Tuning a nanobody against a CdiI immunity protein

The target was a CdiI immunity protein domain-containing protein from Methylocaldum.

Target sequence: MMSSFPHLDSFIHIYFGQDFDLIADNMEDLVADFARSSSPDDIRALRADIARFFQQADVESAFKQVYENDIDPHAWHHTADSFLRRVDFLLSNNNP

Starting nanobody sequence: EVQLVESGGGLVQAGGSLRLSCVASGIQFGPFDMAWYRQPPGNERDWVATIERGGPEPADSVKGRFTVSRDNAKNTLYLQMNSLEPEDTATYYCWDYDNWIWGQGTLVTVSS

Co-folded model of the target and the binder:
Amino acid sequence: MMSSFPHLDSFIHIYFGQDFDLIADNMEDLVADFARSSSPDDIRALRADIARFFQQADVESAFKQVYENDIDPHAWHHTADSFLRRVDFLLSNNNP
Amino acid sequence: EVQLVESGGGLVQAGGSLRLSCVASGIQFGPFDMAWYRQPPGNERDWVATIERGGPEPADSVKGRFTVSRDNAKNTLYLQMNSLEPEDTATYYCWDYDNWIWGQGTLVTVSS
């Protein structure tokens, strides 16, 4: 009810929120840490949330509205669109 | 422009079979993954099956009953659904990991 994207919400809050630097300082290592500590089902669930996020007509506005208190993608040299696609790509490469 | 159009849905009795198609236009299917998802009434889109370079991978809930395949010459992704049950009732969507687009969906209704 409060969230339509529970796996994405948790992922962004934990890995890209206020304390992200306790885990790593770059996207590749942050995603690798998630993949190492997650089951294949959890990885598929996150990838499904990302795919479902693209049901929205304006991905940039939707991402800002939901995650503006956790992350500004431009600080990572991405748009919201490119950030989400990069995360999915990294997840696909870390899936044994 | 790239579009995905699903077809093959309809009303079917429990125990029956259906074959869904997803046709891409505006681009040739590449080597990238394609997937089927379904959205039961009042629920989120759930993963059903993906076809990868390594072959098809169905979700546990449909393993042995559903088979995903594709025909690159026809730019078409297929979902063969056997032994259908009322809980398989949903709108079925294809998702293209190369172009990052959804199809419009095709409704499958399974009655007892």
């Amino acid at each position: 009810m409060m969230s339509s994207f529970p796996h994405l919400d948790s992922f962004i809050h934990i890995y890209f929120g206020q304390d992200f630097d306790l885990i790593a300082d770059n996207m590749e290592d942050l995603v690798a840490d998630f993949a190492r500590s997650s089951s294949p089902d959890d990885i598929r669930a996150l990838r499904a949330d990302i795919a479902r996020f693209f049901q929205q007509a304006d991905v940039e506005s939707a991402f800002k509205q939901v995650y503006e208190n956790d992350i500004d993608p431009h600080a990572w040299h991405h748009t919201a669109d490119s950030f989400l696609r990069r995360v999915d790509f990294l997840l696909s490469n870390n899936n044994p | 422009e790239v579009q995905l159009v699903e077809s093959g849905g309809g009303l079917v009795q429990a125990g029956g079979s259906l074959r869904l198609s997803c046709v891409a236009s505006g681009i040739q299917f590449g080597p990238f993954d394609m997937a089927w998802y379904r959205q039961p009434p009042g629920n989120e889109r759930d993963w059903v099956a993906t076809i990868e370079r390594g072959g098809p991978e169905p979700a546990d809930s449909v393993k042995g009953r559903f088979t995903v395949s594709r025909d690159n010459a026809k730019n078409t992704l297929y979902l063969q659904m056997n032994s259908l049950e009322p809980e398989d009732t949903a709108t079925y969507y294809c998702w293209d990991y190369d172009n990052w687009i959804w199809g419009q969906g095709t409704l499958v209704t399974v009655s007892s």

Every structure and binding outcome described here came from computational prediction, and none was measured.

The first mutant was N99E, in the binder's CDR3 (residues are numbered sequentially along each chain, not by an antibody scheme). The starting design served as the baseline and had no reliable pose on the target, so Asn99 had no known partners. When N99E was modeled, it appeared to impair binding. The mutant also failed to settle into a pose, leaving no contacts to explain the drop, and the baseline stayed as it was.

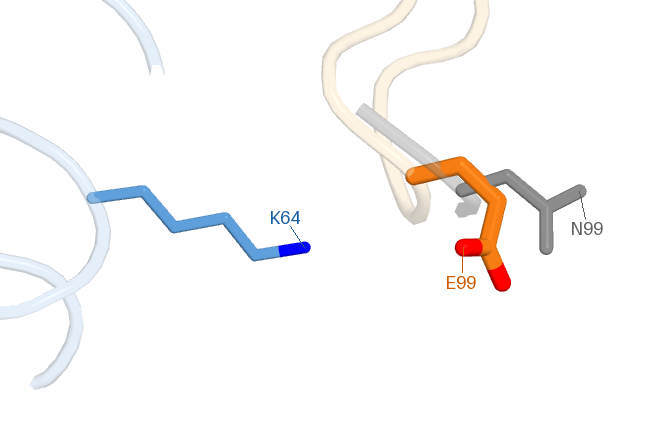
N99E near target Lys64, with the old binder laid onto the new pose, the old side chain in gray, the new one in orange and target residues in blue. Throughout, dashed lines are the polar contacts of just the one model drawn; the description keeps to bonds found in a majority of the models.

Y97S swapped a large CDR3 aromatic, also without known partners, for a small polar residue. As a result, predicted affinity decreased. The placement of the binder remained uncertain, so no structural reason could be given, and Tyr97 stayed.

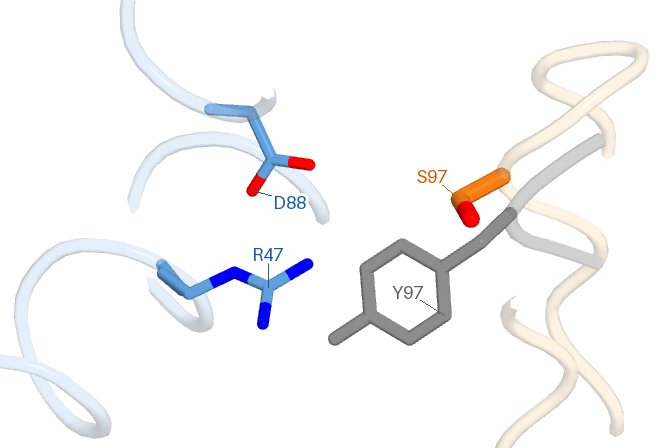
Y97S with target Arg47 and Asp88.

E52K/W100Y reversed a charge in CDR2 and changed an aromatic in CDR3, where neither Glu52 nor Trp100 had any established contact. With this pair in the binder, predicted binding went up sharply, and a credible pose emerged. Tyr100 packed against the target's Phe54, Arg85 and Asp88 and hydrogen bonded to Asp88, while Lys52 just grazed the target's Asn95 and Pro96. Tyrosine offers both a flat ring and a hydroxyl, which plausibly suited a patch that mixes aromatic and charged residues. The mutations arrived together, though, so neither could take the credit alone. This mutant became the baseline.

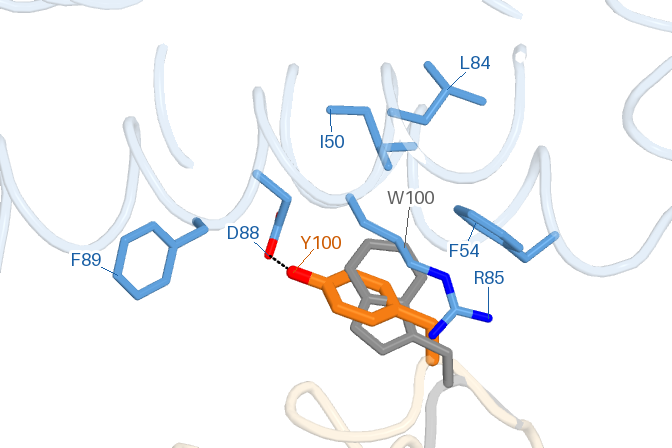
W100Y with target Ile50, Phe54, Leu84, Arg85, Asp88 and Phe89.

Next came E57D in CDR2, where Glu57 formed a salt bridge with the target's Arg44. In the model, the mutation appeared to enhance binding. Asp57 made the same salt bridge with a side chain one carbon shorter. It may have held its charge in place with less flexibility, although the contacts themselves showed no difference. E57D joined the baseline.

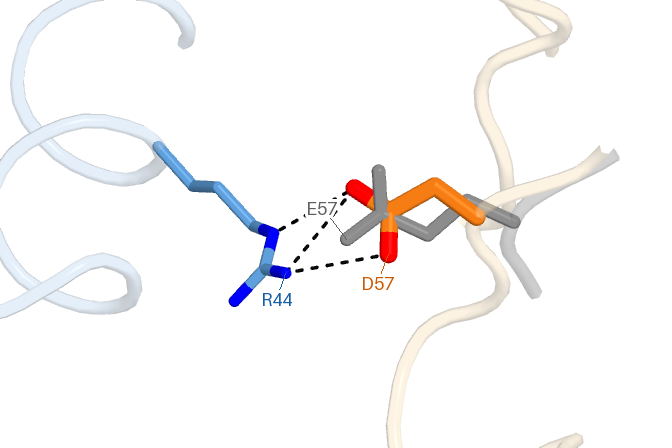
E57D with target Arg44.

W95I changed a CDR3 tryptophan that lay against Ala51 and Phe54 on a target helix. Predicted affinity fell steeply as a result, and the binder no longer had a dependable pose. A small alanine beside a phenylalanine leaves room for a broad ring, and isoleucine, though also hydrophobic, probably could not cover that surface. Trp95 was retained.

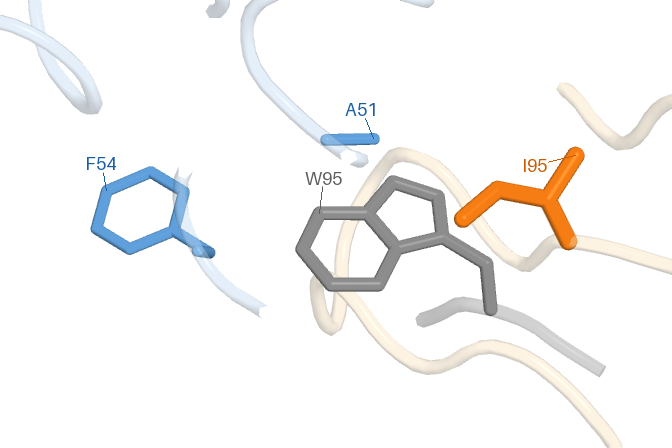
W95I with target Ala51 and Phe54.

D33T removed the charge from a CDR1 aspartate that formed a salt bridge with the target's Arg47. Making this mutation sent predicted binding far down. Again the model could not place the binder with confidence. Threonine can hydrogen bond but cannot balance an arginine's charge, so the missing ion pair was a likely cause. The baseline kept Asp33.

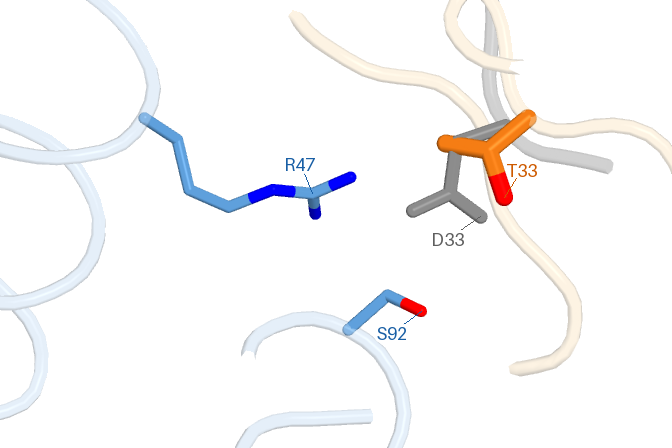
D33T laid onto the earlier design's pose, with target Arg47 and Ser92.

D57Q put a neutral amide in place of the aspartate paired with the target's Arg44. This mutant was modeled as binding much more weakly. Gln57 only brushed Arg44, and the pose shifted. The binder's Asp33 also lost its salt bridge to Arg47, and its Tyr97 stopped packing against the target's Asp88. In this mutant, giving up one charge pair seemed to unsettle contacts well beyond it, and the mutation was dropped.

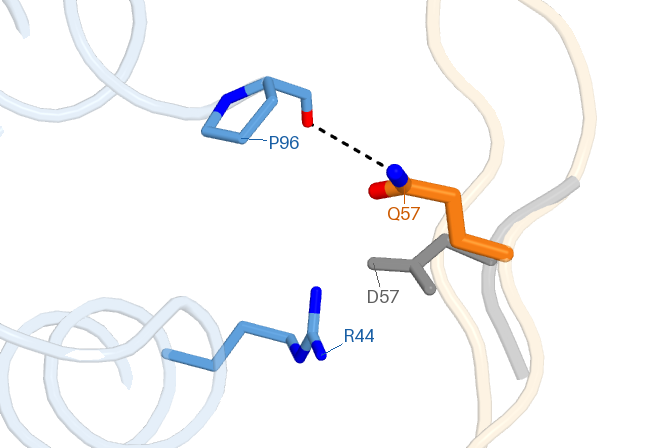
D57Q with target Arg44 and Pro96.

F32V/Y100H altered two aromatics. Phe32, in CDR1, packed on the target's Phe89. Tyr100 rested on the target's Phe54, Arg85 and Asp88, with hydrogen bonds to Asp88 and, in this baseline, the backbone of Arg85. The two mutations produced a large decrease in predicted affinity. Val32 found no stable partner. His100 kept the packing and the bond to Asp88 but missed the Arg85 backbone, and the binder's Tyr97 came away from Asp88. The smaller side chains may have reached less well, but the blame could not be divided between them. Neither was kept.

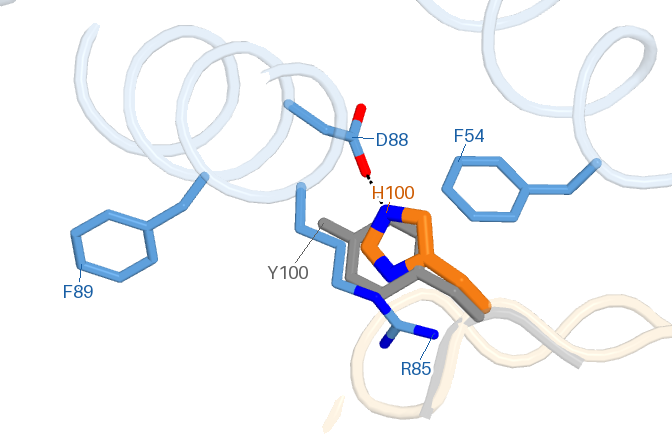
Y100H with target Phe54, Arg85, Asp88 and Phe89.

D57L replaced the acidic partner of the target's Arg44 with a hydrophobic residue of similar size. With leucine there, computed binding went down a long way, and no reliable pose remained. Leucine offers neither a charge nor a side-chain hydrogen bond to an arginine, which probably made it a poor neighbor. Asp57 stayed.

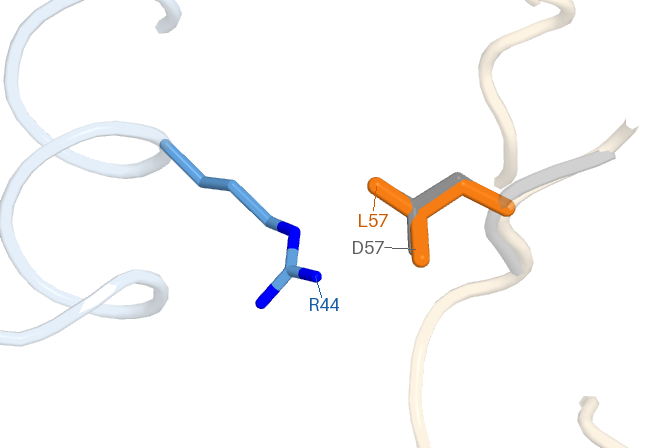
D57L laid onto the earlier design's pose, with target Arg44.

F32Q/D57Q put glutamine at two positions, replacing the ring that packed on the target's Phe89 and the acid that paired with its Arg44. The modeled pair appeared to leave binding about the same. Yet Gln32 made no lasting contact, and Gln57 only skimmed the target's Arg44 and Pro96. Also gone were the salt bridges from binder Asp33 to target Arg47 and from binder Glu44 to target Arg52, along with Tyr97's packing on Asp88. The contacts did not explain why this mutant held up when D57Q alone had fared so badly. It suggested that these salt bridges were not indispensable in every sequence. With no gain, the baseline was unchanged.

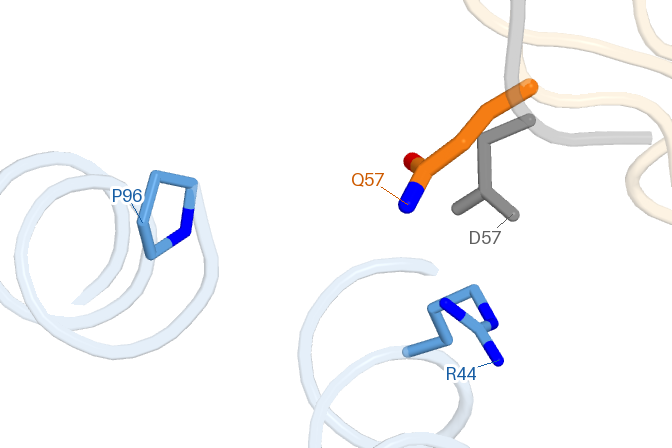
D57Q, from the F32Q/D57Q mutant, with target Arg44 and Pro96.

N99E was then made in the current baseline, where Asn99 lightly touched the target's Arg85. As a result, predicted affinity increased. Glu99 also touched Arg85 only lightly, and the binder's Tyr100 lost its hydrogen bond to that residue's backbone, so the contacts offered no clear reason. A looser attraction between the acid and the arginine was one possibility. The same mutation had hurt the starting design, so any benefit seemed to depend on the rest of the binder, perhaps on a pose that put position 99 near Arg85. N99E was carried forward.

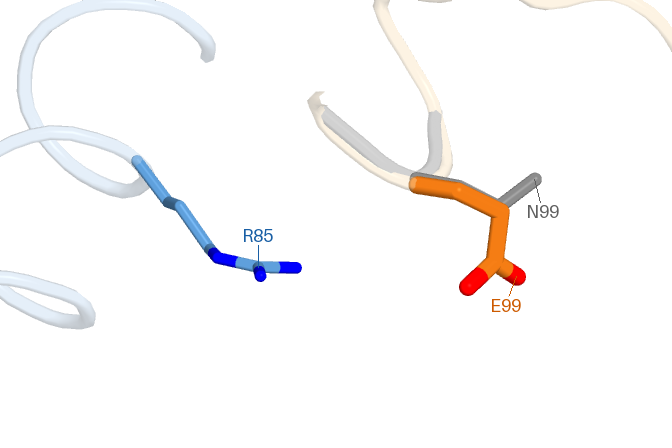
N99E with target Arg85.

Y97T shrank a CDR3 residue that packed against the target's Arg47 and Asp88. With threonine in that spot, predicted binding went up. Thr97 made only glancing contact with those two residues, but the binder's Tyr100 regained its hydrogen bond to the Arg85 backbone. Removing the bulky ring may have let the loop sit more comfortably. Smaller was not automatically better, since serine had done worse than tyrosine here, although that was in the starting design with no settled pose. Y97T entered the baseline.

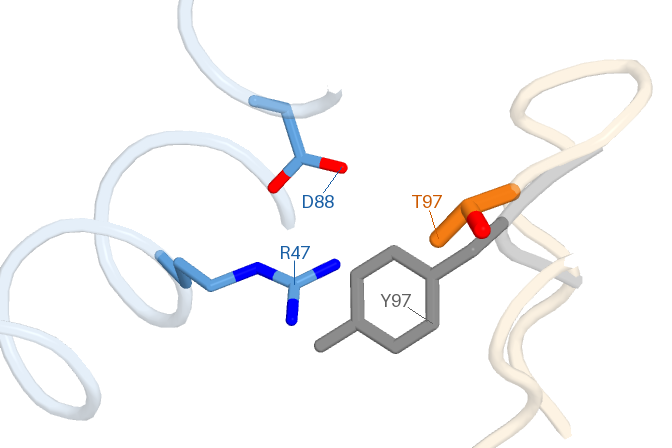
Y97T with target Arg47 and Asp88.

Y100G removed the side chain that packed on the target's Phe54, Arg85 and Asp88 and hydrogen bonded to the latter two. In the model, it appeared to impair binding severely, and the binder lost its defined pose. Glycine has no ring or hydroxyl and also makes a loop more flexible. The result fitted the idea that Tyr100 was an anchor, and the tyrosine remained.

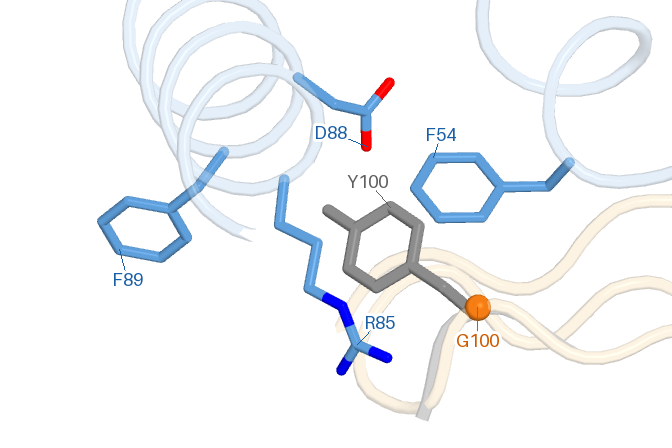
Y100G laid onto the earlier design's pose, with target Phe54, Arg85, Asp88 and Phe89.

D33E/E99S lengthened the acid paired with the target's Arg47 and replaced Glu99, whose backbone by now hydrogen bonded to the target's Arg85. Together they decreased predicted affinity. Both interactions survived with Glu33 and Ser99. Elsewhere, the binder's Lys52 lost a hydrogen bond to the backbone of target Asn95, while its Asp60 was no longer close to the like charge of target Asp41. The longer acid may have nudged the binder, or the charge at 99 may have been missed, but this mutant could not separate the two. It was set aside.

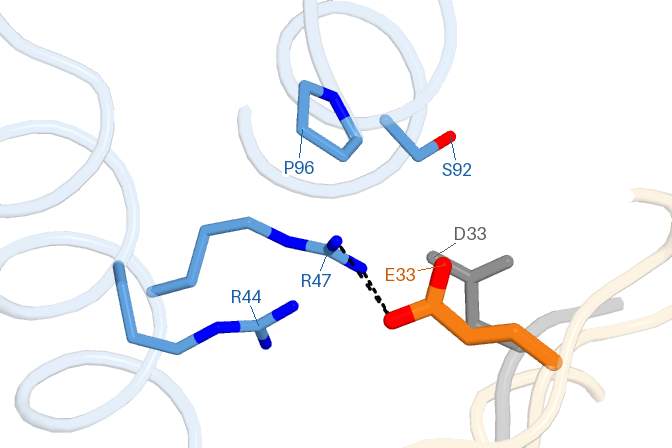
D33E with target Arg44, Arg47, Ser92 and Pro96.

R53G changed a CDR2 arginine that had no consistent contact with the target. When it was made, predicted binding went down. Gly53 had no steady partner either, but its neighbor Lys52 lost both its hydrogen bond to the Asn95 backbone and its packing on Pro96, and ended up near the positive charge of the target's Arg47. Glycine probably loosened the loop, which would mean that Arg53 helped by positioning its neighbor. The baseline kept the arginine.

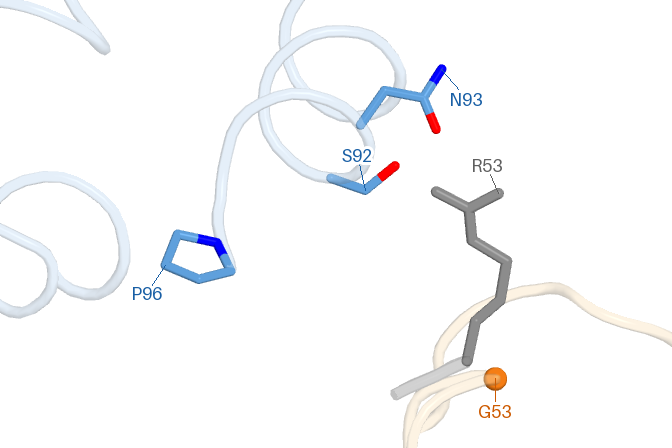
R53G with target Ser92, Asn93 and Pro96.

F32L replaced the CDR1 ring that lay on the target's Phe89 with an aliphatic side chain. Modeling indicated that it weakened binding. Leu32 still packed on Phe89, so the difference may have been in the quality of the fit, with two rings meeting better than a ring and a leucine. That reading was tentative, given that F32Q/D57Q had lost this contact at no net cost. Phe32 was kept.

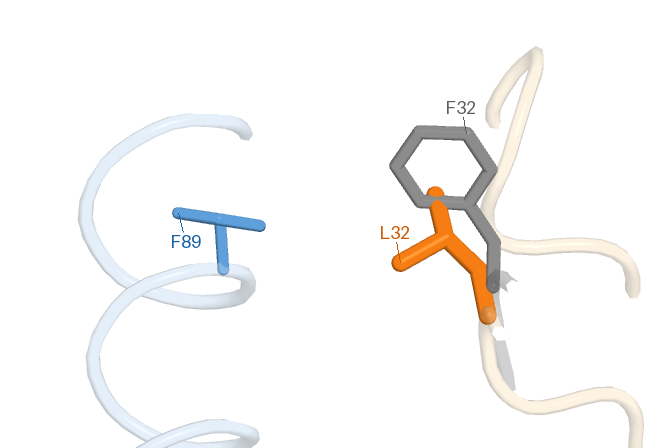
F32L with target Phe89.

The best design overall was the baseline reached with Y97T, carrying E52K/E57D/Y97T/N99E/W100Y. It had a confidently modeled interface and was predicted to bind far better than the starting nanobody.

Final sequence: EVQLVESGGGLVQAGGSLRLSCVASGIQFGPFDMAWYRQPPGNERDWVATIKRGGPDPADSVKGRFTVSRDNAKNTLYLQMNSLEPEDTATYYCWDTDEYIWGQGTLVTVSS

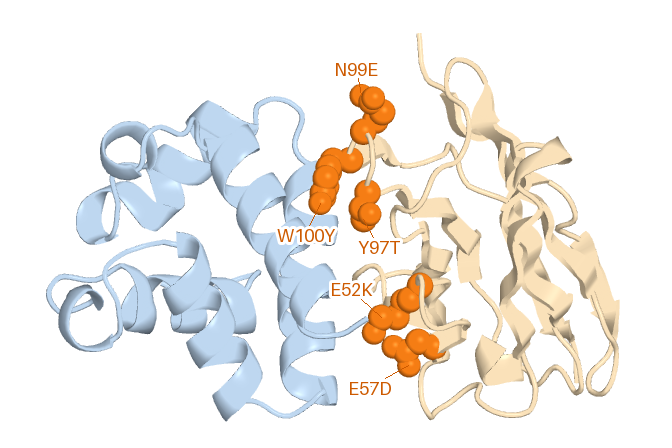
The whole final complex, with the target in pale blue, the binder in pale orange and the side chains that differ from the start as orange spheres.

Taken together, the predictions favored aromatic side chains on the target's helices: Trp95 over Ala51 and Phe54, Tyr100 packing and hydrogen bonding among Phe54, Arg85 and Asp88, and, less decisively, Phe32 on Phe89. They also favored acids facing the target's arginines, with Asp33 at Arg47, Asp57 at Arg44 and, once the pose was established, Glu99 near Arg85. Threonine was preferred over tyrosine at binder position 97, and Lys52 reached the target's Asn95 and Pro96 with apparent support from Arg53.

The binder's framework supplied further contacts that were never tested by mutation. Tyr37 packed on the target's Ala48 and Ala51, Trp47 on its Arg44, and Glu44, Arg45 and Trp102 along the stretch from Ala51 to Gln55. The predictions argued against stripping the rings from positions 95 and 100, neutralizing Asp33 or Asp57 on its own, and putting glycine at 53. They also favored judging each mutation in the sequence that would carry it, since the same change could fare differently in another background.